The target is a HEPN domain-containing protein from unclassified Candidatus Bathyarchaeota.

Target sequence, whose residues carry no prefix: MIGCVVLAGVREHLKSAGEFFEAGVEHYDKGRRSGSSMLMREGCEKVFHAYTEAVSALVQKKGFPEPGSHAERRRALDKLRERKLAKIGDEAFLYLHSYAYYGGEIFPEVDKCLKDVDEAIRYVNRKIGKTP

Starting antibody Fv, with heavy (H:) and light (L:) chains each numbered sequentially: VH: EVQLQQSGPELVQPGASVKISCKTSGYDFTKRFMHWVKQSHGKSLEWIGGIFTLNDLTSYKQSFKDKATLTVDKSSSTAYMELNSLTSEDSAVYYCATNLKSYWGQGTLVTVSA VL: DILLTQSPAILSVSPGERVSFSCRASQSVSFYFHWFQQRINGSPRLLIEYATNLASGIPSRFSGSGSGTDFTLTINSVESEDIADYYCQQGYSFPFTFGSGTKLEIK

Structure prediction before any mutation:
Amino acid sequence: MIGCVVLAGVREHLKSAGEFFEAGVEHYDKGRRSGSSMLMREGCEKVFHAYTEAVSALVQKKGFPEPGSHAERRRALDKLRERKLAKIGDEAFLYLHSYAYYGGEIFPEVDKCLKDVDEAIRYVNRKIGKTP
Amino acid sequence: EVQLQQSGPELVQPGASVKISCKTSGYDFTKRFMHWVKQSHGKSLEWIGGIFTLNDLTSYKQSFKDKATLTVDKSSSTAYMELNSLTSEDSAVYYCATNLKSYWGQGTLVTVSA
Amino acid sequence: DILLTQSPAILSVSPGERVSFSCRASQSVSFYFHWFQQRINGSPRLLIEYATNLASGIPSRFSGSGSGTDFTLTINSVESEDIADYYCQQGYSFPFTFGSGTKLEIK
């Protein structure tokens, strides 16, 4: 019973991660094609949320409380010894969330962040195992 | 209405320091990348560096790393650039700009007497 | 540092003409490329960001194109208020750099 509730929550986070990532990249690319910096920035924020959803799935699967902040998320990943995932998170927080979305400035590091978040989501899916 | 108001012109002697202010209004100061740009007479624009006002992260062009110091005061919504050890090569108009996109200060003329 | 080469140094055109400004980067800057206008006694003004994105409040007669190393700013019908210096700027690699400028004159 308890294991079924946790698995459903983990599955929902993984689904959200995939949806945010797909929408985020679509908005980013559409913004580039249409000349809309606002749409590009919105895409960056969605990709950042895709990352946070993927990490929420992993930490919940491992029995940790769901993180409510970047600092909490980083601490949970450090305890899980997920150094690469934590580094991806620091870069995404800086370039996608802070600089692009709030600061209004899109740096070239965004392109790497988009690729790295895709890899992070794929990694988390493999680590947890796919749901049917 | 967004405004970036810079401090007035400076006439200084070689070897002195100057601190230029850039007071902002009409937007959320804590969520902006503030750039500083030099324009010497008859020359192009030169990026000096920038500071992200939320976390004070700075980046400098290497040639300005020992020349300029960028700071912010969040309580007064003011960004600062200090230039030290001034020479005649530092005589220029200096601009602050938010993200180099939408809003620029009016410029601050610094003249280093020869 | 990435060198931006603007050409020509001076453009002289009649009102209503179409004019294009050229800027070439010494290495690829993808689309992290911006155009600025500076009128006499004025501050720089952003025209185009990210190669093609028209900045807020900028008239639609301005447009930008290009990617990689070759970039173009176009005014499709020049007006007298467009007399200014025009600068390109790359935002791809620190330090950010500007071109030397192109002066637009109206005959």

Every structure and outcome here comes from computer prediction, not from experiment.

What do L:F31E and L:F96N do to the starting design? They are predicted to be very harmful. L:Phe31 in CDR-L1 rests against Arg32 and Met40 on the target's helices, and L:Phe96 in CDR-L3 against the loop residue Phe107. The variant cannot be placed reliably, plausibly because small polar groups cannot stand in for these rings. The starting design stays.

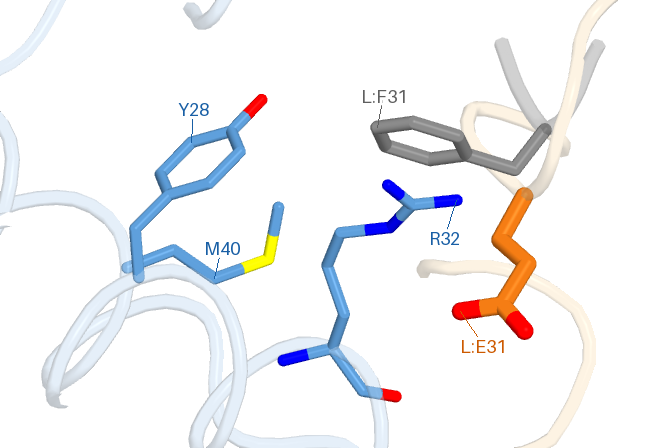
L:F31E, overlaid on the earlier pose near Tyr28, Arg32 and Met40, with the old side chain gray, the new one orange and the target's residues blue. Dashes in these pictures mark polar contacts in a single prediction; only those that persist from model to model count as bonds in the text.

How do H:K31R, H:R32K and L:Y32F fare? Together they are expected to help. In CDR-H1, H:Arg31 keeps the contact with Tyr102, while H:Lys32 hydrogen-bonds to that residue's backbone and settles against Gly103, both of which the arginine only grazed. L:Phe32 loses the tyrosine's hydrogen bond to Asp111 but still covers Ile106, Phe107 and Pro108, suggesting that the ring matters more than the hydroxyl. All three replacements carry forward.

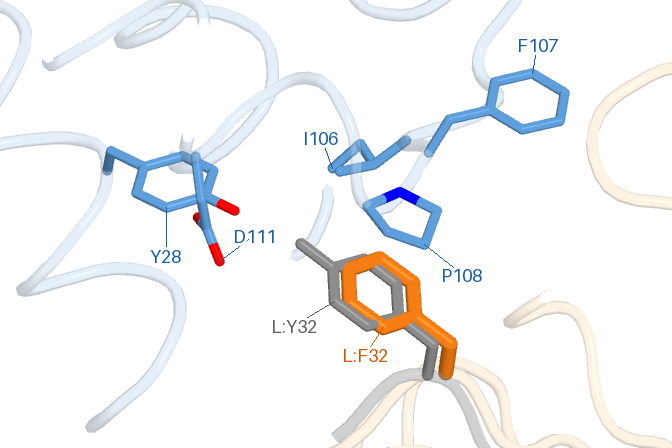
L:Y32F beside Ile106, Phe107, Pro108 and Asp111.

What follows from L:T52N with L:Y92Q? The pair is predicted to be harmful. In CDR-L2, L:Asn52 only brushes Arg32 and Gly35, little more than the threonine does. In CDR-L3, L:Gln92 still meets Pro108, though glutamine may suit proline less well than an aromatic face. New contacts from L:Tyr50 to Met40 and L:Asn53 to the Gly35 backbone do not compensate, and neither replacement is kept.

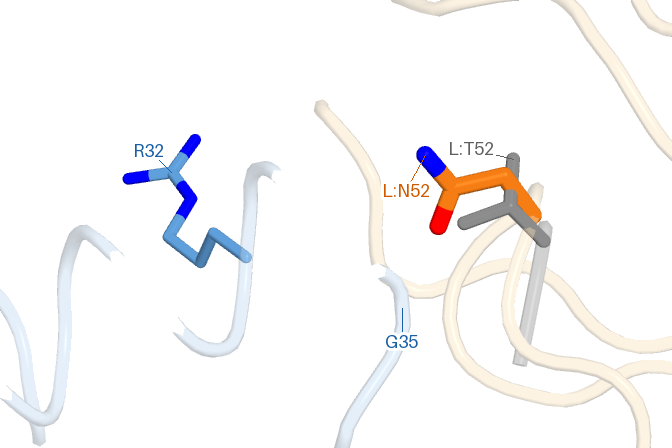
L:T52N near Arg32 and Gly35.

What about H:F33S, H:F52I and H:L57K? This round is expected to hurt badly and is set aside. H:Phe33 in CDR-H1 lies against Tyr99, Glu105 and Phe107, H:Phe52 in CDR-H2 against Ser98 and Tyr99, and H:Leu57 just reaches Tyr99. Removing both rings may leave Tyr99 poorly covered, but there is no dependable model of the variant to confirm this.

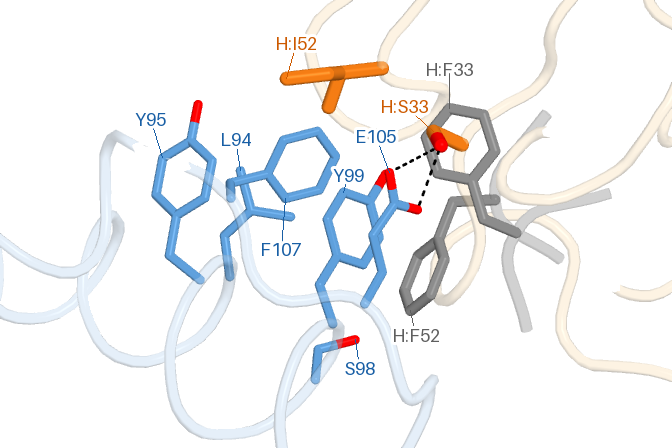
H:F33S and H:F52I near Ser98, Tyr99, Glu105 and Phe107.

How do H:R31Y, H:F52Q and L:Y92F compare with the best design so far? They are predicted to be harmful and are dropped. H:Tyr31 touches Ser98 as well as Tyr102, H:Gln52 gives up Ser98 but hydrogen-bonds to Tyr99, and L:Phe92 stays on Pro108. These contacts do not clearly explain the loss.

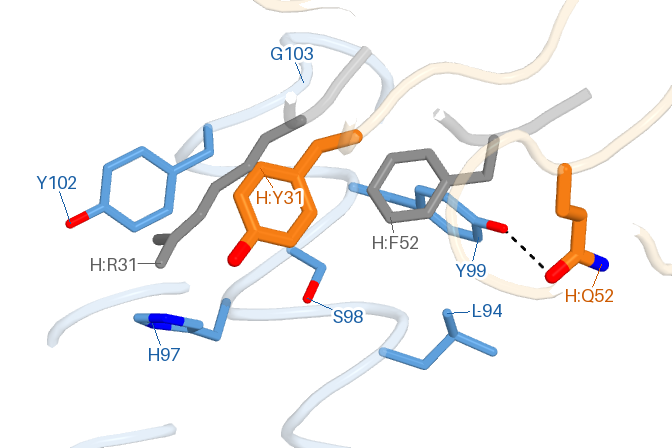
H:R31Y and H:F52Q near Ser98, Tyr99 and Tyr102.

What is the effect of H:R31W, H:N55I and L:Y50H? The predicted harm is large, so none is kept. H:Arg31 leans on Tyr102, and H:Asn55 in CDR-H2 skims Leu94. L:Tyr50 in CDR-L2 both touches Ile106 and hydrogen-bonds to its backbone, which a shorter histidine may fail to reach. With the variant's placement uncertain, the cause stays open.

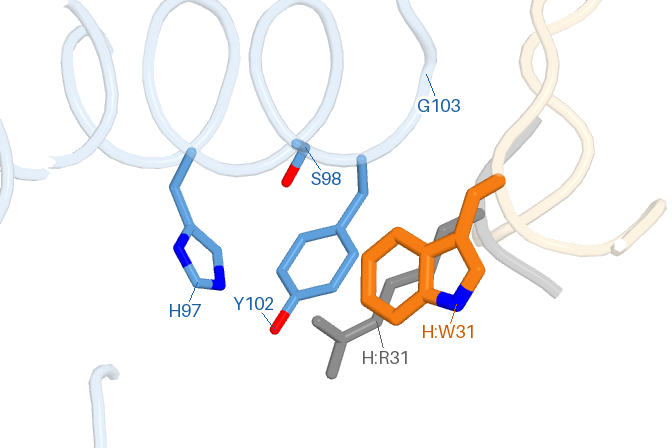
H:R31W near His97, Ser98, Tyr102 and Gly103.

What happens with H:F52Y, H:L57I, H:L100I and L:F31N? They are expected to hurt severely and are discarded. No convincing complex emerges. The heavy-chain replacements are chemically modest, at positions facing Ser98, Tyr99 and, from CDR-H3, Gly104. L:F31N is more drastic, again taking the ring away from Arg32 and Met40, which makes it a reasonable suspect.

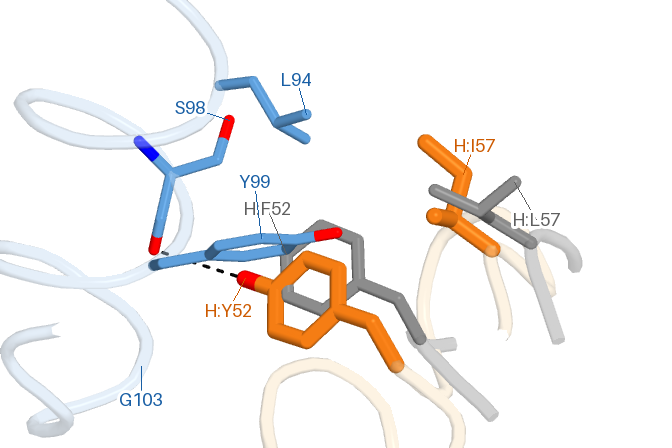
H:F52Y and H:L57I near Leu94, Ser98 and Tyr99.

Where do H:R31L, H:N55E, L:F31P and L:N53E lead? To a design predicted to be far worse, which is left behind. Its position on the target is unresolved. The replacements alter the contact with Tyr102, put a charge near nonpolar Leu94 and remove the L:Phe31 ring. They also lengthen L:Asn53, whose short amide sits against Gly35 and hydrogen-bonds to Ser37. Any of these could contribute.

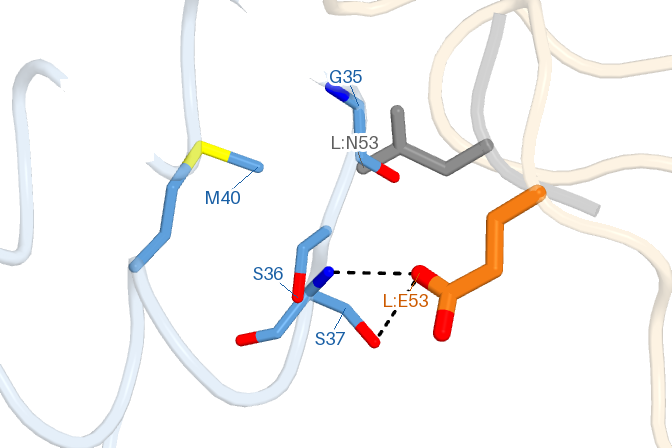
L:N53E near Gly35, Ser36, Ser37 and Met40.

What do H:R31V, H:H35R, H:L57Y and L:G91L bring? The combination is predicted to be harmful and is not adopted. H:Val31 still touches Tyr102, and H:Arg35 in CDR-H1 turns the histidine's hydrogen bond with Glu105 into a salt bridge. H:Tyr57 only grazes Tyr99, as L:Leu91 does Glu105 and Pro108. The contacts leave the loss unexplained, and a new salt bridge evidently guarantees nothing.

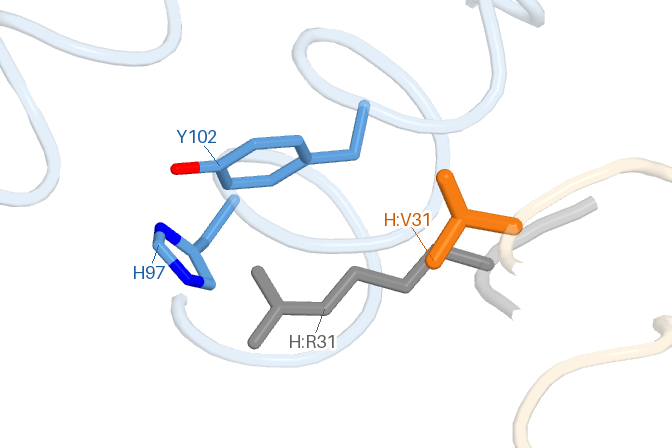
H:R31V beside His97 and Tyr102.

How does the design respond to H:F33S, H:N55A, H:L100N and L:T52N? These are predicted to be helpful, and all carry forward. H:Ser33 trades the ring's contacts for a hydrogen bond to Glu105, which H:His35 releases. H:Phe52 switches from Ser98 and Tyr99 to Phe107, perhaps filling the vacated space. H:Ala55 nestles against Leu94, and its backbone and that of H:Leu54 hydrogen-bond to Tyr99.

H:Asn100 loses the leucine's contact with Gly104, while L:Asn52 bonds to the backbone of Arg32 and H:Lys32 to that of Gly103. Both H:F33S and L:T52N appear in earlier losing rounds, so a replacement cannot be judged by its group's result alone.

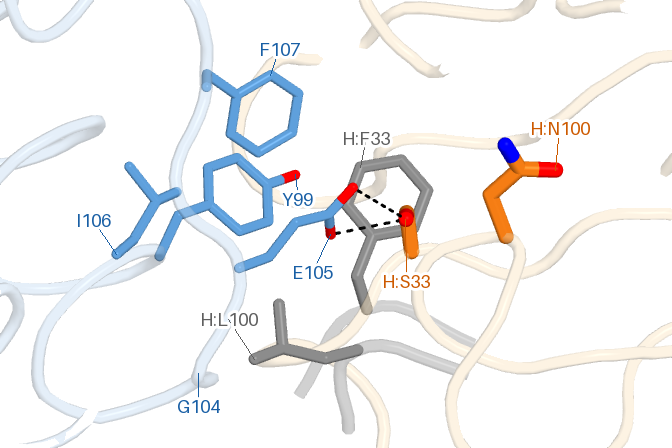
H:F33S and H:L100N near Tyr99, Gly104, Glu105 and Phe107.

What comes of H:N99G, L:S30L, L:F31P and L:G91F? They are expected to hurt greatly and go no further. H:Asn99 in CDR-H3 hydrogen-bonds to the Gly103 backbone and touches Glu105, and glycine has no side chain to do so. L:Ser30 bonds to Arg32 and L:Phe31 lies against it, so both of these contacts are at risk, while L:Phe91 adds bulk near Pro108. No trustworthy structure separates these effects.

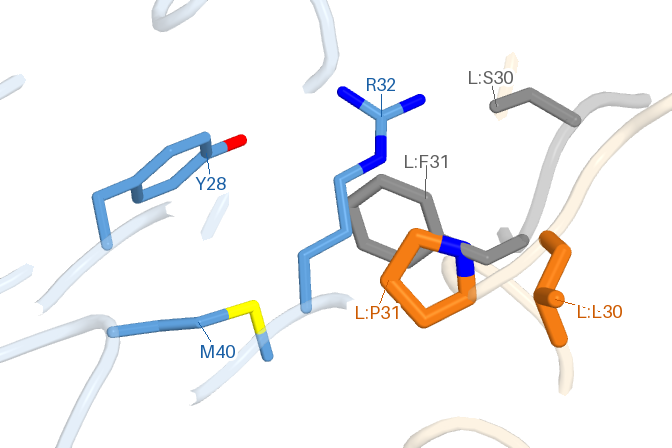
L:F31P and L:S30L near Tyr28, Arg32 and Met40.

What results from H:L54E, L:F31K and L:Y92Q? They are predicted to be strongly harmful and are rejected. H:Leu54 in CDR-H2 contacts Tyr99, L:Phe31 meets Arg32, and L:Tyr92 covers Pro108. The variant finds no reliable fit. A lysine facing Arg32 could be repelled, and the light chain loses both rings.

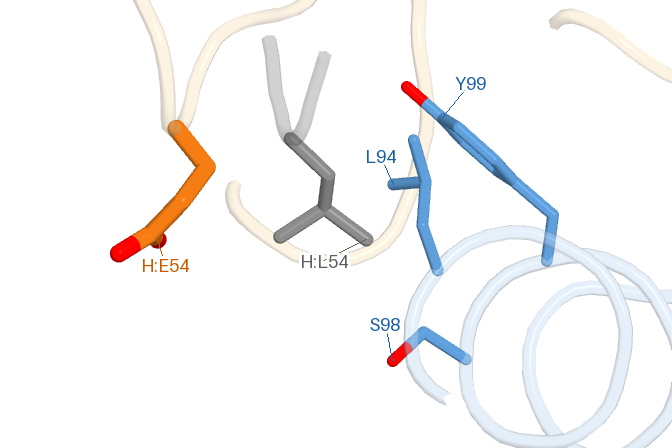
H:L54E, overlaid on the earlier pose near Leu94, Ser98 and Tyr99.

And L:F31K with L:F32Y and L:N52T? Again the predicted harm is large, and the best design so far stands. L:F32Y and L:N52T restore starting residues, beside the Ile106 to Pro108 stretch and where L:Asn52 bonds to the Arg32 backbone. The variant has no credible placement, but since the starting design accommodates both, suspicion falls mainly on L:Lys31.

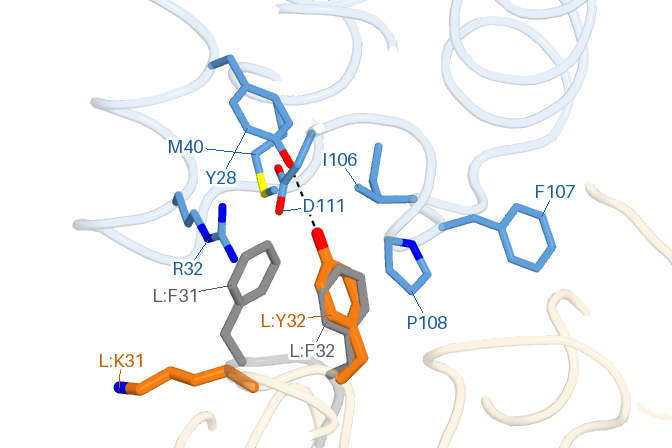
L:F32Y and L:F31K near Arg32, Met40, Ile106, Phe107, Pro108 and Asp111.

What do H:F52I and H:L57K do, now that H:Ser33 is in place? They are expected to hurt considerably and are not kept. H:Ile52 still touches Phe107, and position 57 has no lasting contact before or after. Yet the antibody shifts, pulling H:Leu54 off Tyr99 and breaking the bond from H:Asn99 to Gly103. The phenylalanine may brace this arrangement, though the lysine cannot be cleared.

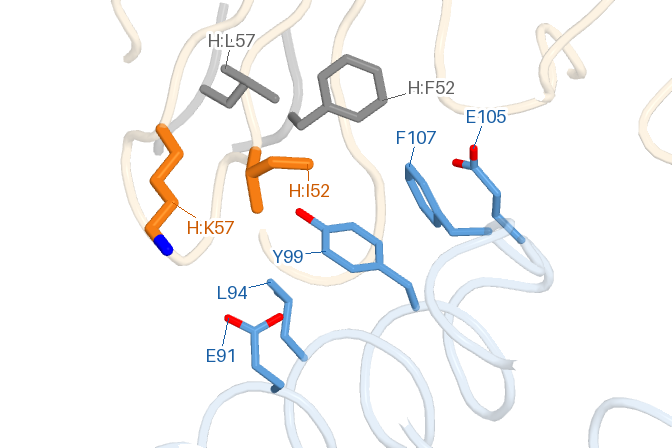
H:F52I and H:L57K near Leu94, Tyr99, Glu105 and Phe107.

How do H:L54E and L:N52I turn out? The pair is predicted to be helpful and is kept. H:Glu54 retains the leucine's contacts with Tyr99, reaches Leu94 and hydrogen-bonds to Ser98, a hydroxyl well suited to a carboxylate. L:Ile52 exchanges the bond to Arg32 for a nonpolar contact with Gly35. The gain comes despite L:Ser30 losing Arg32, L:Tyr50 losing Met40 and L:Asn53 losing Ser36. It suggests that the earlier setback involving H:L54E arose from the accompanying light-chain replacements.

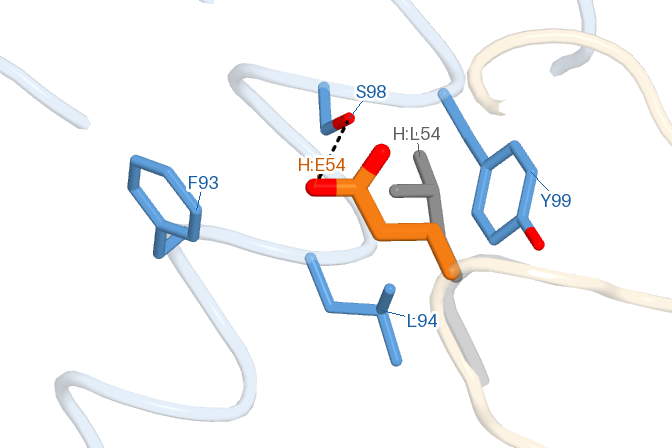
H:L54E beside Leu94, Ser98 and Tyr99.

This design is the best overall and is predicted to be far better than the start, with a confidently modelled interface: VH: EVQLQQSGPELVQPGASVKISCKTSGYDFTRKSMHWVKQSHGKSLEWIGGIFTEADLTSYKQSFKDKATLTVDKSSSTAYMELNSLTSEDSAVYYCATNNKSYWGQGTLVTVSA VL: DILLTQSPAILSVSPGERVSFSCRASQSVSFFFHWFQQRINGSPRLLIEYAINLASGIPSRFSGSGSGTDFTLTINSVESEDIADYYCQQGYSFPFTFGSGTKLEIK

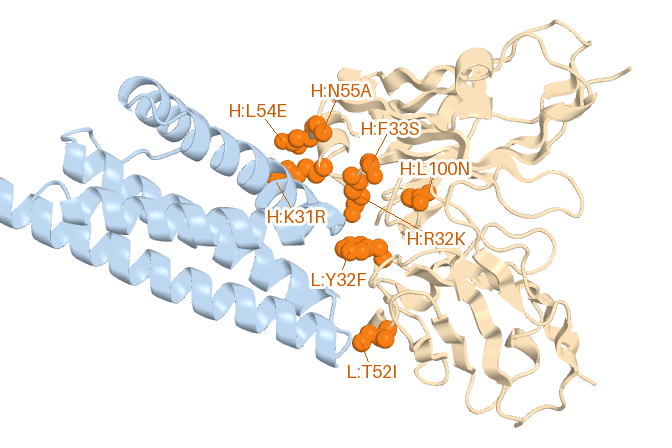
The final complex, with the target pale blue, the binder pale orange and side chains that differ from the start as orange spheres.

On the light chain, the predictions favor aromatic rings: L:Phe31 against Arg32 and Met40, L:Phe32 over Ile106, Phe107 and Pro108, L:Tyr50 at Ile106 and L:Tyr92 at Pro108. L:Glu49 and L:Asn53 supply polar partners for Ser37, with L:Ile52 beside Gly35.

On the heavy chain, they favor H:Arg31 against Tyr102, hydrogen-bond donors at H:Lys32 and H:Asn99 for the Gly103 backbone, and a small hydroxyl at H:Ser33 for Glu105. H:Phe52 covers Phe107, while H:Glu54 and the small H:Ala55 fit against Leu94 and Tyr99, the glutamate also bonding to Ser98.

Above all, they argue against putting polar residues or proline in place of L:Phe31, and against replacing H:Phe52, even with tyrosine. Rounds that replace H:Arg31 or L:Tyr92 also all lose ground. No replacement is tested alone, so these preferences remain inferences from combinations.